# Substitutions in a minibinder against a DUF4326 domain-containing protein

The binder covered a surface formed mostly by loops on a DUF4326 domain-containing protein from a Caulobacteraceae bacterium. At its centre, a tryptophan, a tyrosine and a proline offered a nonpolar patch, bordered by polar groups and by positively charged lysines and arginines. All structures and effects described here were computed, and none rests on a binding measurement.

Target sequence: MHDKTTVVHNKKTPYEIYIGRPSKWGNPFKVGIHGKRGECIELYRDWIHQPKQKELFDAAQKELKGKVLGCWCSPNPCHGDVLKEIVDSL

Starting minibinder, 93 residues: MSLEERLRLMERVAREVMRTKSFSSDREAYEALEEALRNNGVRESEYDVDVVRLDGDVYALFLGNGIELILKFVVRNGRIVFKSKTIDPYEPQ

Here is the predicted structure of the unmutated complex.
């Protein structure tokens, strides 16, 4: 089975898993506080790859593979792209 | 209406919808909430709204006007019961 994970806008496309706050997938780095959008995404990328976040990283690969992920930001870049990368690296 | 009054209105509407209605799906709950908000003068263009289920709990999510409002509800004996709220700054993307 090919499990291509996708990110969609939660109000424009039916989705299977909501990845925004307050879910465990939500980006803890807020635009305007921790940086601009691109900076917050890179902070999320670095954060989720830390050894301390291994449980969440592994959960992403197990739970999000092949799923349609809903967030507020699609098609704009967001932390969902990072989650998709993690899953696709399998 | 001030931002604070608007937030209290949205919370009141959401809590009433969740308390008085039963839903077979998250979409059904979302549609009921959207209708109730419209009937109370909160238009879809003013706030992005969704209802999601996370680990069996129900959440009403509001994003707009620099604010993220999240209302948490738990499900007990088939009833949706308000649990808590959070309000955080939210910068538009």

In the starting model, the binder laid its β-sheet across this patch. Binder V52 and L61 met target Y18; binder L54, Y59 and I70 gathered around target P22; and binder D48, D50, L61 and L63 lay against target W72. Binder D50 also hydrogen-bonded to target N10 and Y15. Around the edge, binder E34, E68 and D88 formed salt bridges with target K11, R21 and K30, respectively.

Each round was compared with the parent sequence, meaning the best design up to that point.

## Round 1: E44L and D57N

Substituting E to L at position 44 and D to N at position 57 left predicted binding essentially unchanged. Neither binder position, one in a loop and the other in strand 2, held a steady contact with the target before or after. Elsewhere, binder L54 gained contact with target Y18, and binder Y30 lost a hydrogen bond to target K11. The two negative charges appeared dispensable, and the parent sequence was retained.

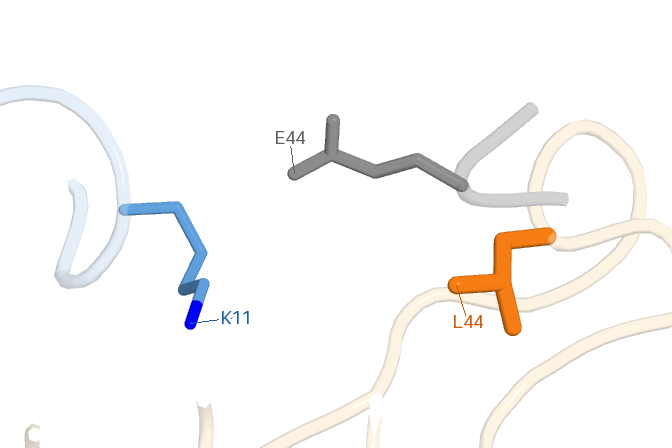
E44L is shown with target K11, with the old side chain in gray, the new one in orange and the target residue in blue. In every panel, a dashed line is a polar contact in that particular model; only those that persist from model to model count as bonds in the text.

## Round 2: V49I, L54W, Y59F and L63F

The combination of V to I at position 49, L to W at 54, Y to F at 59 and L to F at 63 was predicted to destabilize the complex. In the parent sequence, L54 in strand 1 had contacted target P22 and S23, while Y59 and L63 in strand 2 had met target P22 and W72, respectively. Binder V49 had only grazed the target. The variant could not be placed reliably, so its contacts were unknown. Larger rings at 54 and 63 may have crowded the interface, but no single substitution could be blamed, and none was kept.

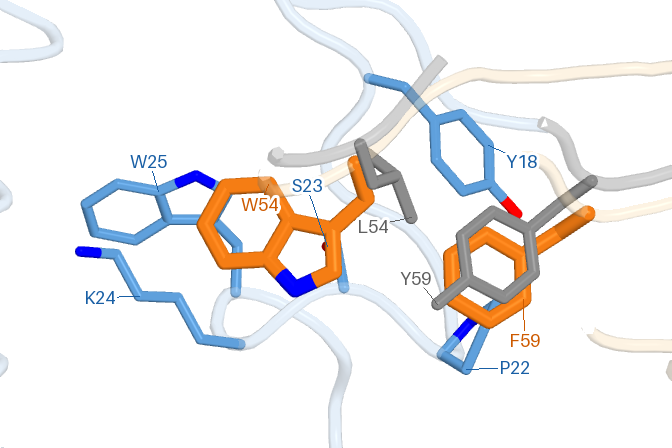
L54W and Y59F are shown with target Y18, P22, S23, K24 and W25.

## Round 3: Y30K and R43K

Predicted binding was about the same with Y to K at position 30 and R to K at position 43. In helix 2, binder Y30 had rested against target K11 and hydrogen-bonded to it, whereas the new lysine only brushed target N10 and K11. Loop position 43 stayed out of contact. Binder D48 gained a salt bridge to target K11, which may have offset the loss. The parent sequence stayed in place.

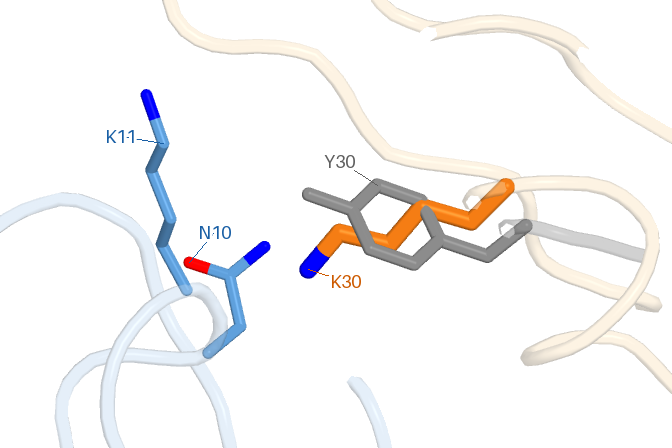
Y30K is shown with target N10 and K11.

## Round 4: Y59R and P89A

Changing Y to R at position 59 and P to A at position 89 reduced predicted binding. Binder Y59 had lain against target P22, while P89 in strand 4 had no steady partner. No dependable arrangement emerged for the variant. Aromatic rings stack well on proline, so a flexible, charged arginine may have been a poor replacement, although losing the backbone rigidity of binder P89 could also have mattered. Both substitutions were dropped.

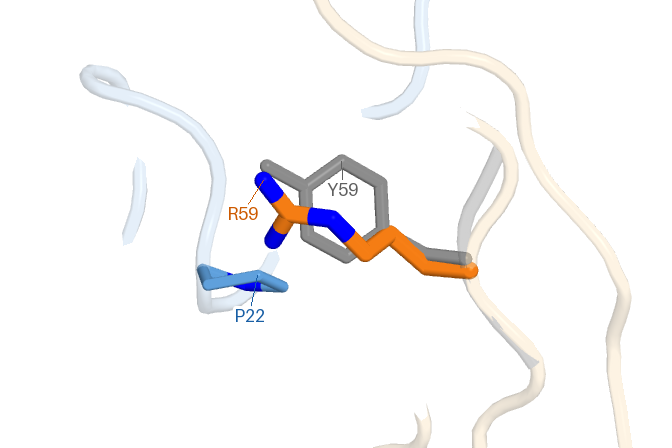
Y59R is shown with target P22.

## Round 5: D50W and V52R

With D to W at position 50 and V to R at position 52, predicted binding was greatly reduced. These strand 1 residues had been central, with D50 hydrogen-bonding to target N10 and Y15 and V52 touching target Y18. The variant's position on the target was uncertain. Tryptophan cannot accept hydrogen bonds as aspartate does, and arginine brings length and charge to a small nonpolar site, so either could have disrupted the fit. Neither was carried forward.

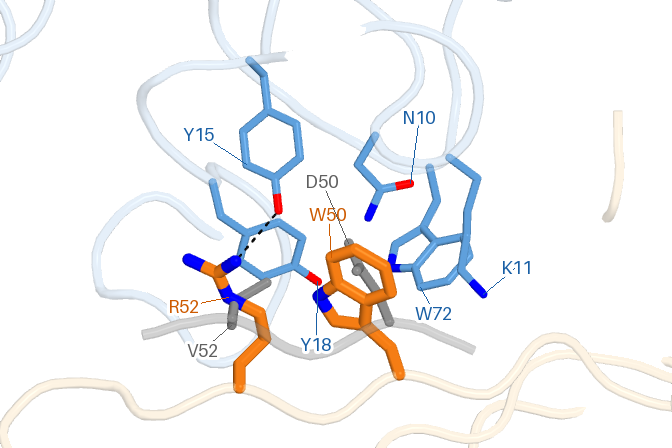
D50W and V52R are shown with target N10, K11, Y15, Y18 and W72.

## Round 6: E34W and V52Y

The pair E to W at position 34 and V to Y at position 52 was predicted to destabilize the complex strongly. The first removed the helix 2 carboxylate that had paired with target K11, and the second put a large ring where valine had met target Y18. No reliable model of the new contacts was obtained, and the pair was discarded. Together with round 5, this suggested limited room at position 52, although neither round changed that position alone.

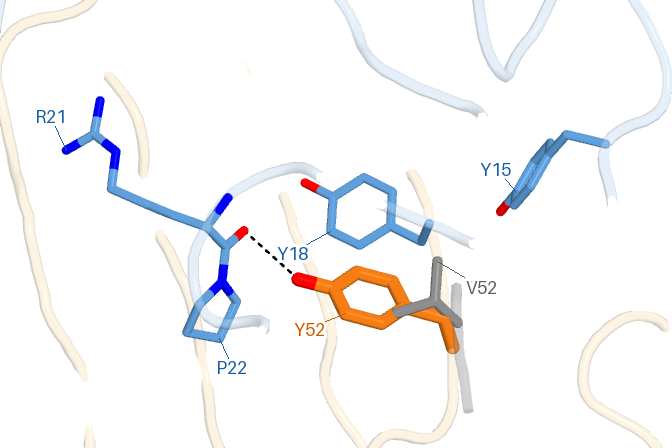
V52Y is shown with target Y15, Y18, R21 and P22.

## Round 7: E44L and D88A

Substitution of E to L at position 44 and D to A at position 88 made little difference to predicted binding. Position 44 again had no steady contact. In strand 4, alanine gave up the salt bridge to target K30 and scarcely reached that residue. Meanwhile, target K11 gained a salt bridge with binder D50 and lost its hydrogen bond to binder Y30. The bridge from D88 therefore seemed either minor or replaceable. The parent sequence was kept.

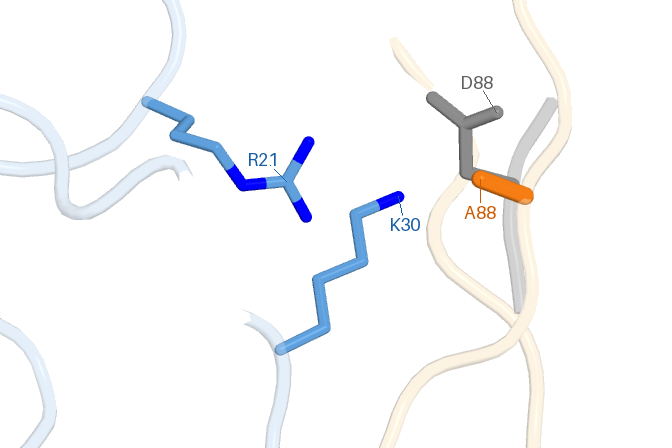
D88A is shown with target R21 and K30.

## Round 8: L54N and E91M

Predicted binding was reduced by L to N at position 54 together with E to M at position 91. Binder L54 had covered target P22 and S23, and E91, in the C-terminal loop, had touched target V31 and G32. The variant had no well-defined placement. A polar asparagine would probably cover proline less well than leucine, but its effect could not be separated from that of the methionine. Both were set aside.

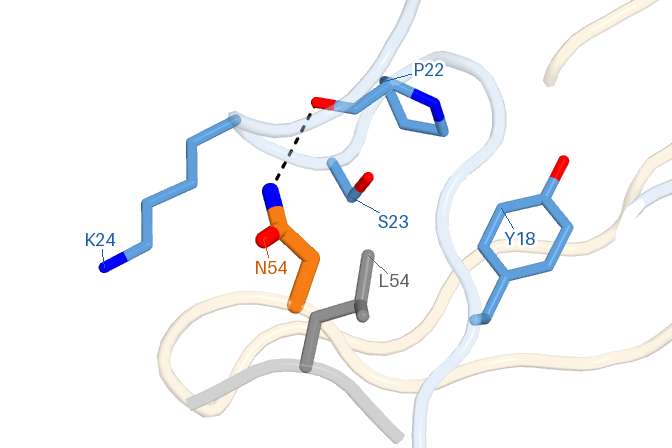
L54N is shown with target Y18, P22, S23 and K24.

## Round 9: K21R and R27E

Exchanging K to R at position 21 and R to E at position 27 left predicted binding roughly unchanged. These binder positions, in a loop and in helix 2, had no lasting target contact in either form, which may explain why even a charge reversal was tolerated. Binder D50 lost its hydrogen bond to target Y15 without evident cost. The substitutions were not adopted.

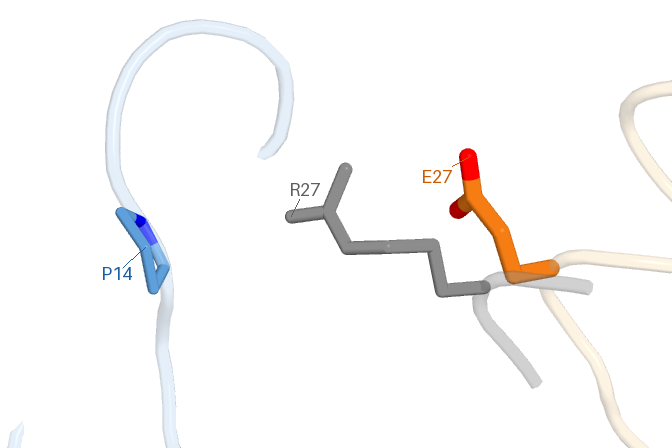
R27E is shown with target P14.

## Round 10: E68L and D88E

Together, E to L at position 68 and D to E at position 88 improved predicted binding. In strand 3, binder L68 replaced the former salt bridge to target R21 with packing against the same residue. Binder E88, one methylene longer than aspartate, formed its salt bridge with target R21 instead of K30. Arginine has both a hydrocarbon stem and a charged tip, so a nonpolar neighbour plus an acidic partner plausibly suited it better than an acid alone. Neither substitution was tested separately, and both entered the parent sequence.

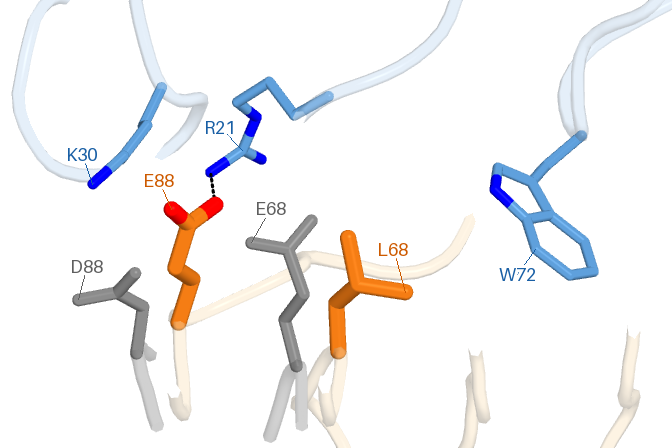
D88E and E68L are shown with target R21, K30 and W72.

## Round 11: G64I and Y90W

Introducing G to I at position 64 and Y to W at position 90 was predicted to stabilize the complex greatly. In the C-terminal loop, binder Y90 had only skimmed target R21, R37 and W72, whereas W90 settled against W72. Nearby, binder E88 and P89 gained packing with target K30, and binder P92 replaced Q93 against target R37. The hydrogen bond from binder Y30 to target K11 was lost.

The larger indole ring may have anchored the binder's tail on the target. Binder I64 made no steady target contact, but isoleucine favors β-structure far more than glycine and could have steadied strand 2. The gain belonged to the pair, and both were carried forward.

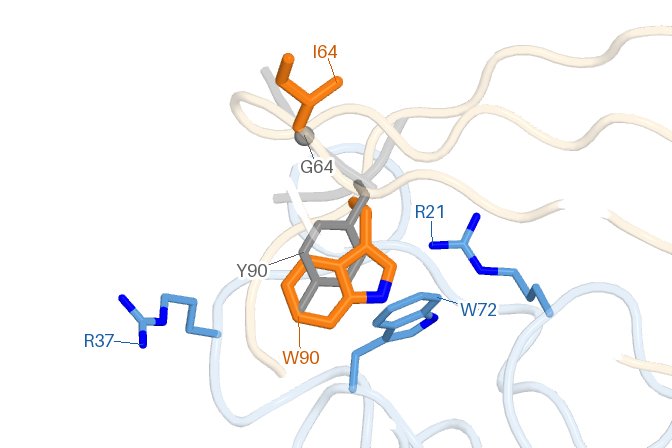
Y90W and G64I are shown with target R21, R37 and W72.

## Round 12: D50N and L63F

A large reduction in predicted binding followed D to N at position 50 and L to F at position 63. Binder N50 kept the hydrogen bond to target Y15 but lost the one to N10. Binder F63 still met target W72, but binder L61 no longer did. The tail also shifted, with binder Q93 losing its hydrogen bond to target N27 and engaging R37 and C73. Removing a negative charge near target K11, crowding target W72 with a ring, or both could account for the result. The parent sequence was retained.

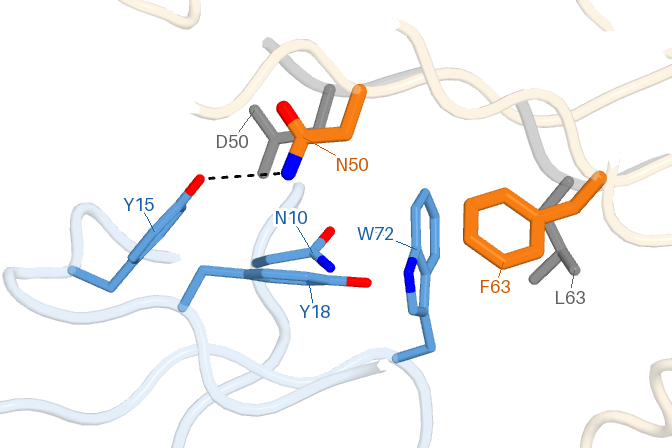
D50N and L63F are shown with target N10, Y15, Y18 and W72.

## Round 13: V49A, L63F, L68F and E91Y

The set of V to A at position 49, L to F at 63, L to F at 68 and E to Y at 91 sharply reduced predicted binding. Binder F63 lost steady contact with target W72, and F68 only grazed target Y18, R21 and W72, where leucine had packed against the latter two. Binder P89 lost a backbone hydrogen bond to target R21, and both E88 and P89 stopped packing against target K30.

New contacts evidently did not compensate, among them a backbone hydrogen bond from binder A49 to target K11 and packing of binder Y91 against target K30 and I33. The set was rejected. Every variant containing F63 had fared poorly, though always alongside other substitutions.

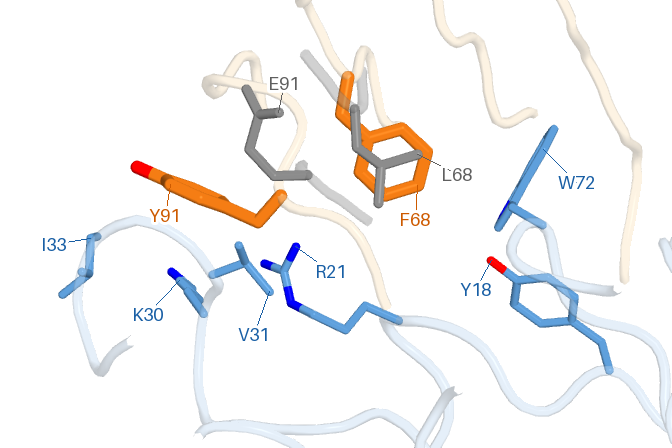
E91Y and L68F are shown with target Y18, R21, K30, V31, I33 and W72.

## Round 14: L61Q, L63V, E88N and P89I

Marked destabilization was predicted for L to Q at position 61, L to V at 63, E to N at 88 and P to I at 89. Both binder leucines had contacted target W72, with L61 also reaching Y18. Binder E88 and P89 had held target R21 through a salt bridge and a backbone hydrogen bond. The variant could not be positioned with confidence, but it probably weakened the nonpolar centre and its charged border at once. None of the four was kept.

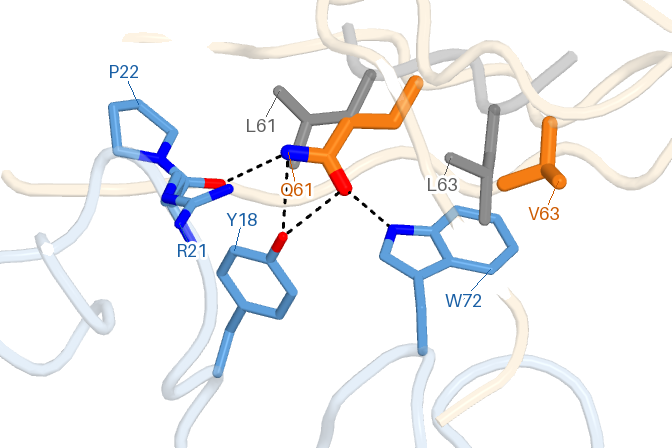
L61Q and L63V are shown with target Y18, R21, P22 and W72.

## Round 15: V49L and Q93A

Substituting V to L at position 49 and Q to A at position 93 reduced predicted binding. The binder's terminal Q93 had hydrogen-bonded to target N27 and H79, made a backbone hydrogen bond with G38, and nestled against N27, I41 and C78. Alanine made only glancing contact with target I41, P77 and C78. Binder Y30 and the backbone of L49 both gained hydrogen bonds to target K11, so loss of the glutamine network seemed the likelier cause. The parent sequence remained as it was.

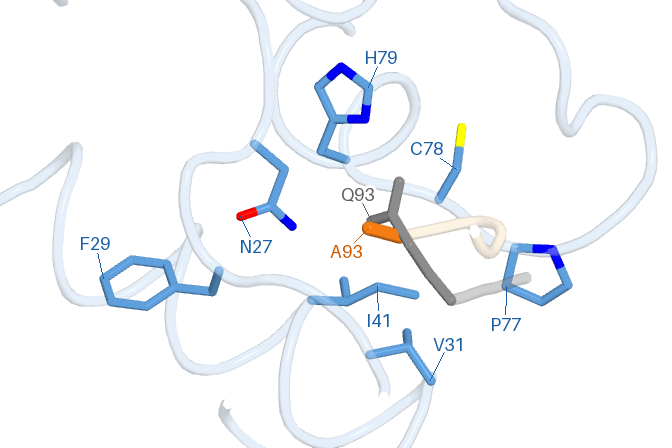
Q93A is shown with target N27, F29, V31, I41, P77, C78 and H79.

## Round 16: R27K, D48Q, N65G and V75I

Predicted binding was improved by R to K at position 27, D to Q at 48, N to G at 65 and V to I at 75. Only position 48, in strand 1, steadily touched the target, and glutamine lay against target W72 as aspartate had. The contacts did not explain the gain. Glycine in a loop or isoleucine in strand 3 might have suited the binder's own fold. All four substitutions were carried forward.

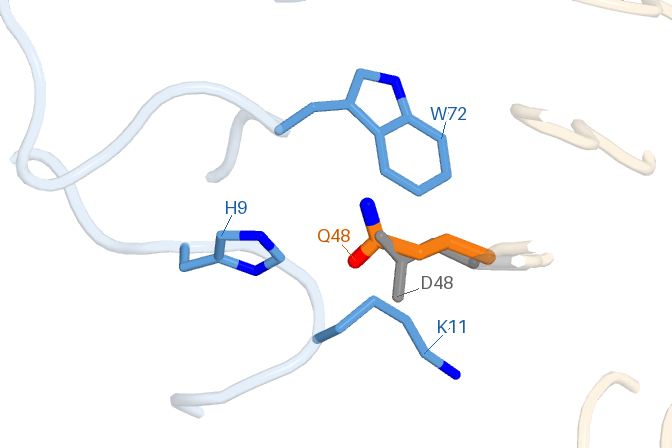
D48Q is shown with target H9, K11 and W72.

## Final design

The best design came from round 16 and carried R27K, D48Q, G64I, N65G, E68L, V75I, D88E and Y90W. Its predicted binding was greatly improved over the start, and its interface was modelled with confidence.

Final sequence: MSLEERLRLMERVAREVMRTKSFSSDKEAYEALEEALRNNGVRESEYQVDVVRLDGDVYALFLIGGILLILKFVIRNGRIVFKSKTIEPWEPQ

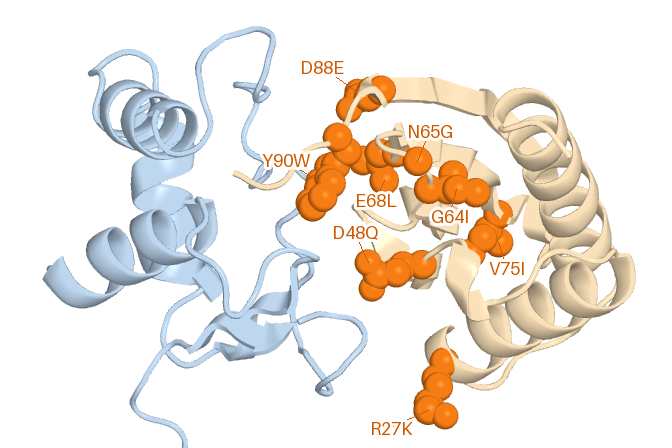
The whole final complex is shown with the target in pale blue, the binder in pale orange and the side chains that differ from the start as orange spheres.

## What the predictions favored for this target

At the centre, the predictions favored a sheet of moderately sized aliphatic side chains over target Y18, P22 and W72, supplied by binder V52, L54, L61, L63 and I70, with aromatic Y59 beside the proline. Variants that made these positions bulkier or more polar had reduced predicted binding, although each carried several substitutions.

At the border, the favored designs had acidic side chains: binder E34 for target K11, D50 for target N10 and Y15, and E88 for target R21, with nonpolar L68 alongside that arginine. In the tail, they had P89 against target K30 and I33, the large ring of W90 on target W72, introduced together with I64 in the sheet, and the amide of Q93 reaching target N27 and H79.

The predictions argued against large residues at 50, 52 and 54, phenylalanine at 63 or 68, removal of the charge at 34 or 50, and shortening of Q93, each an inference from combined substitutions. Rounds that changed only residues without target contacts left predicted binding about the same.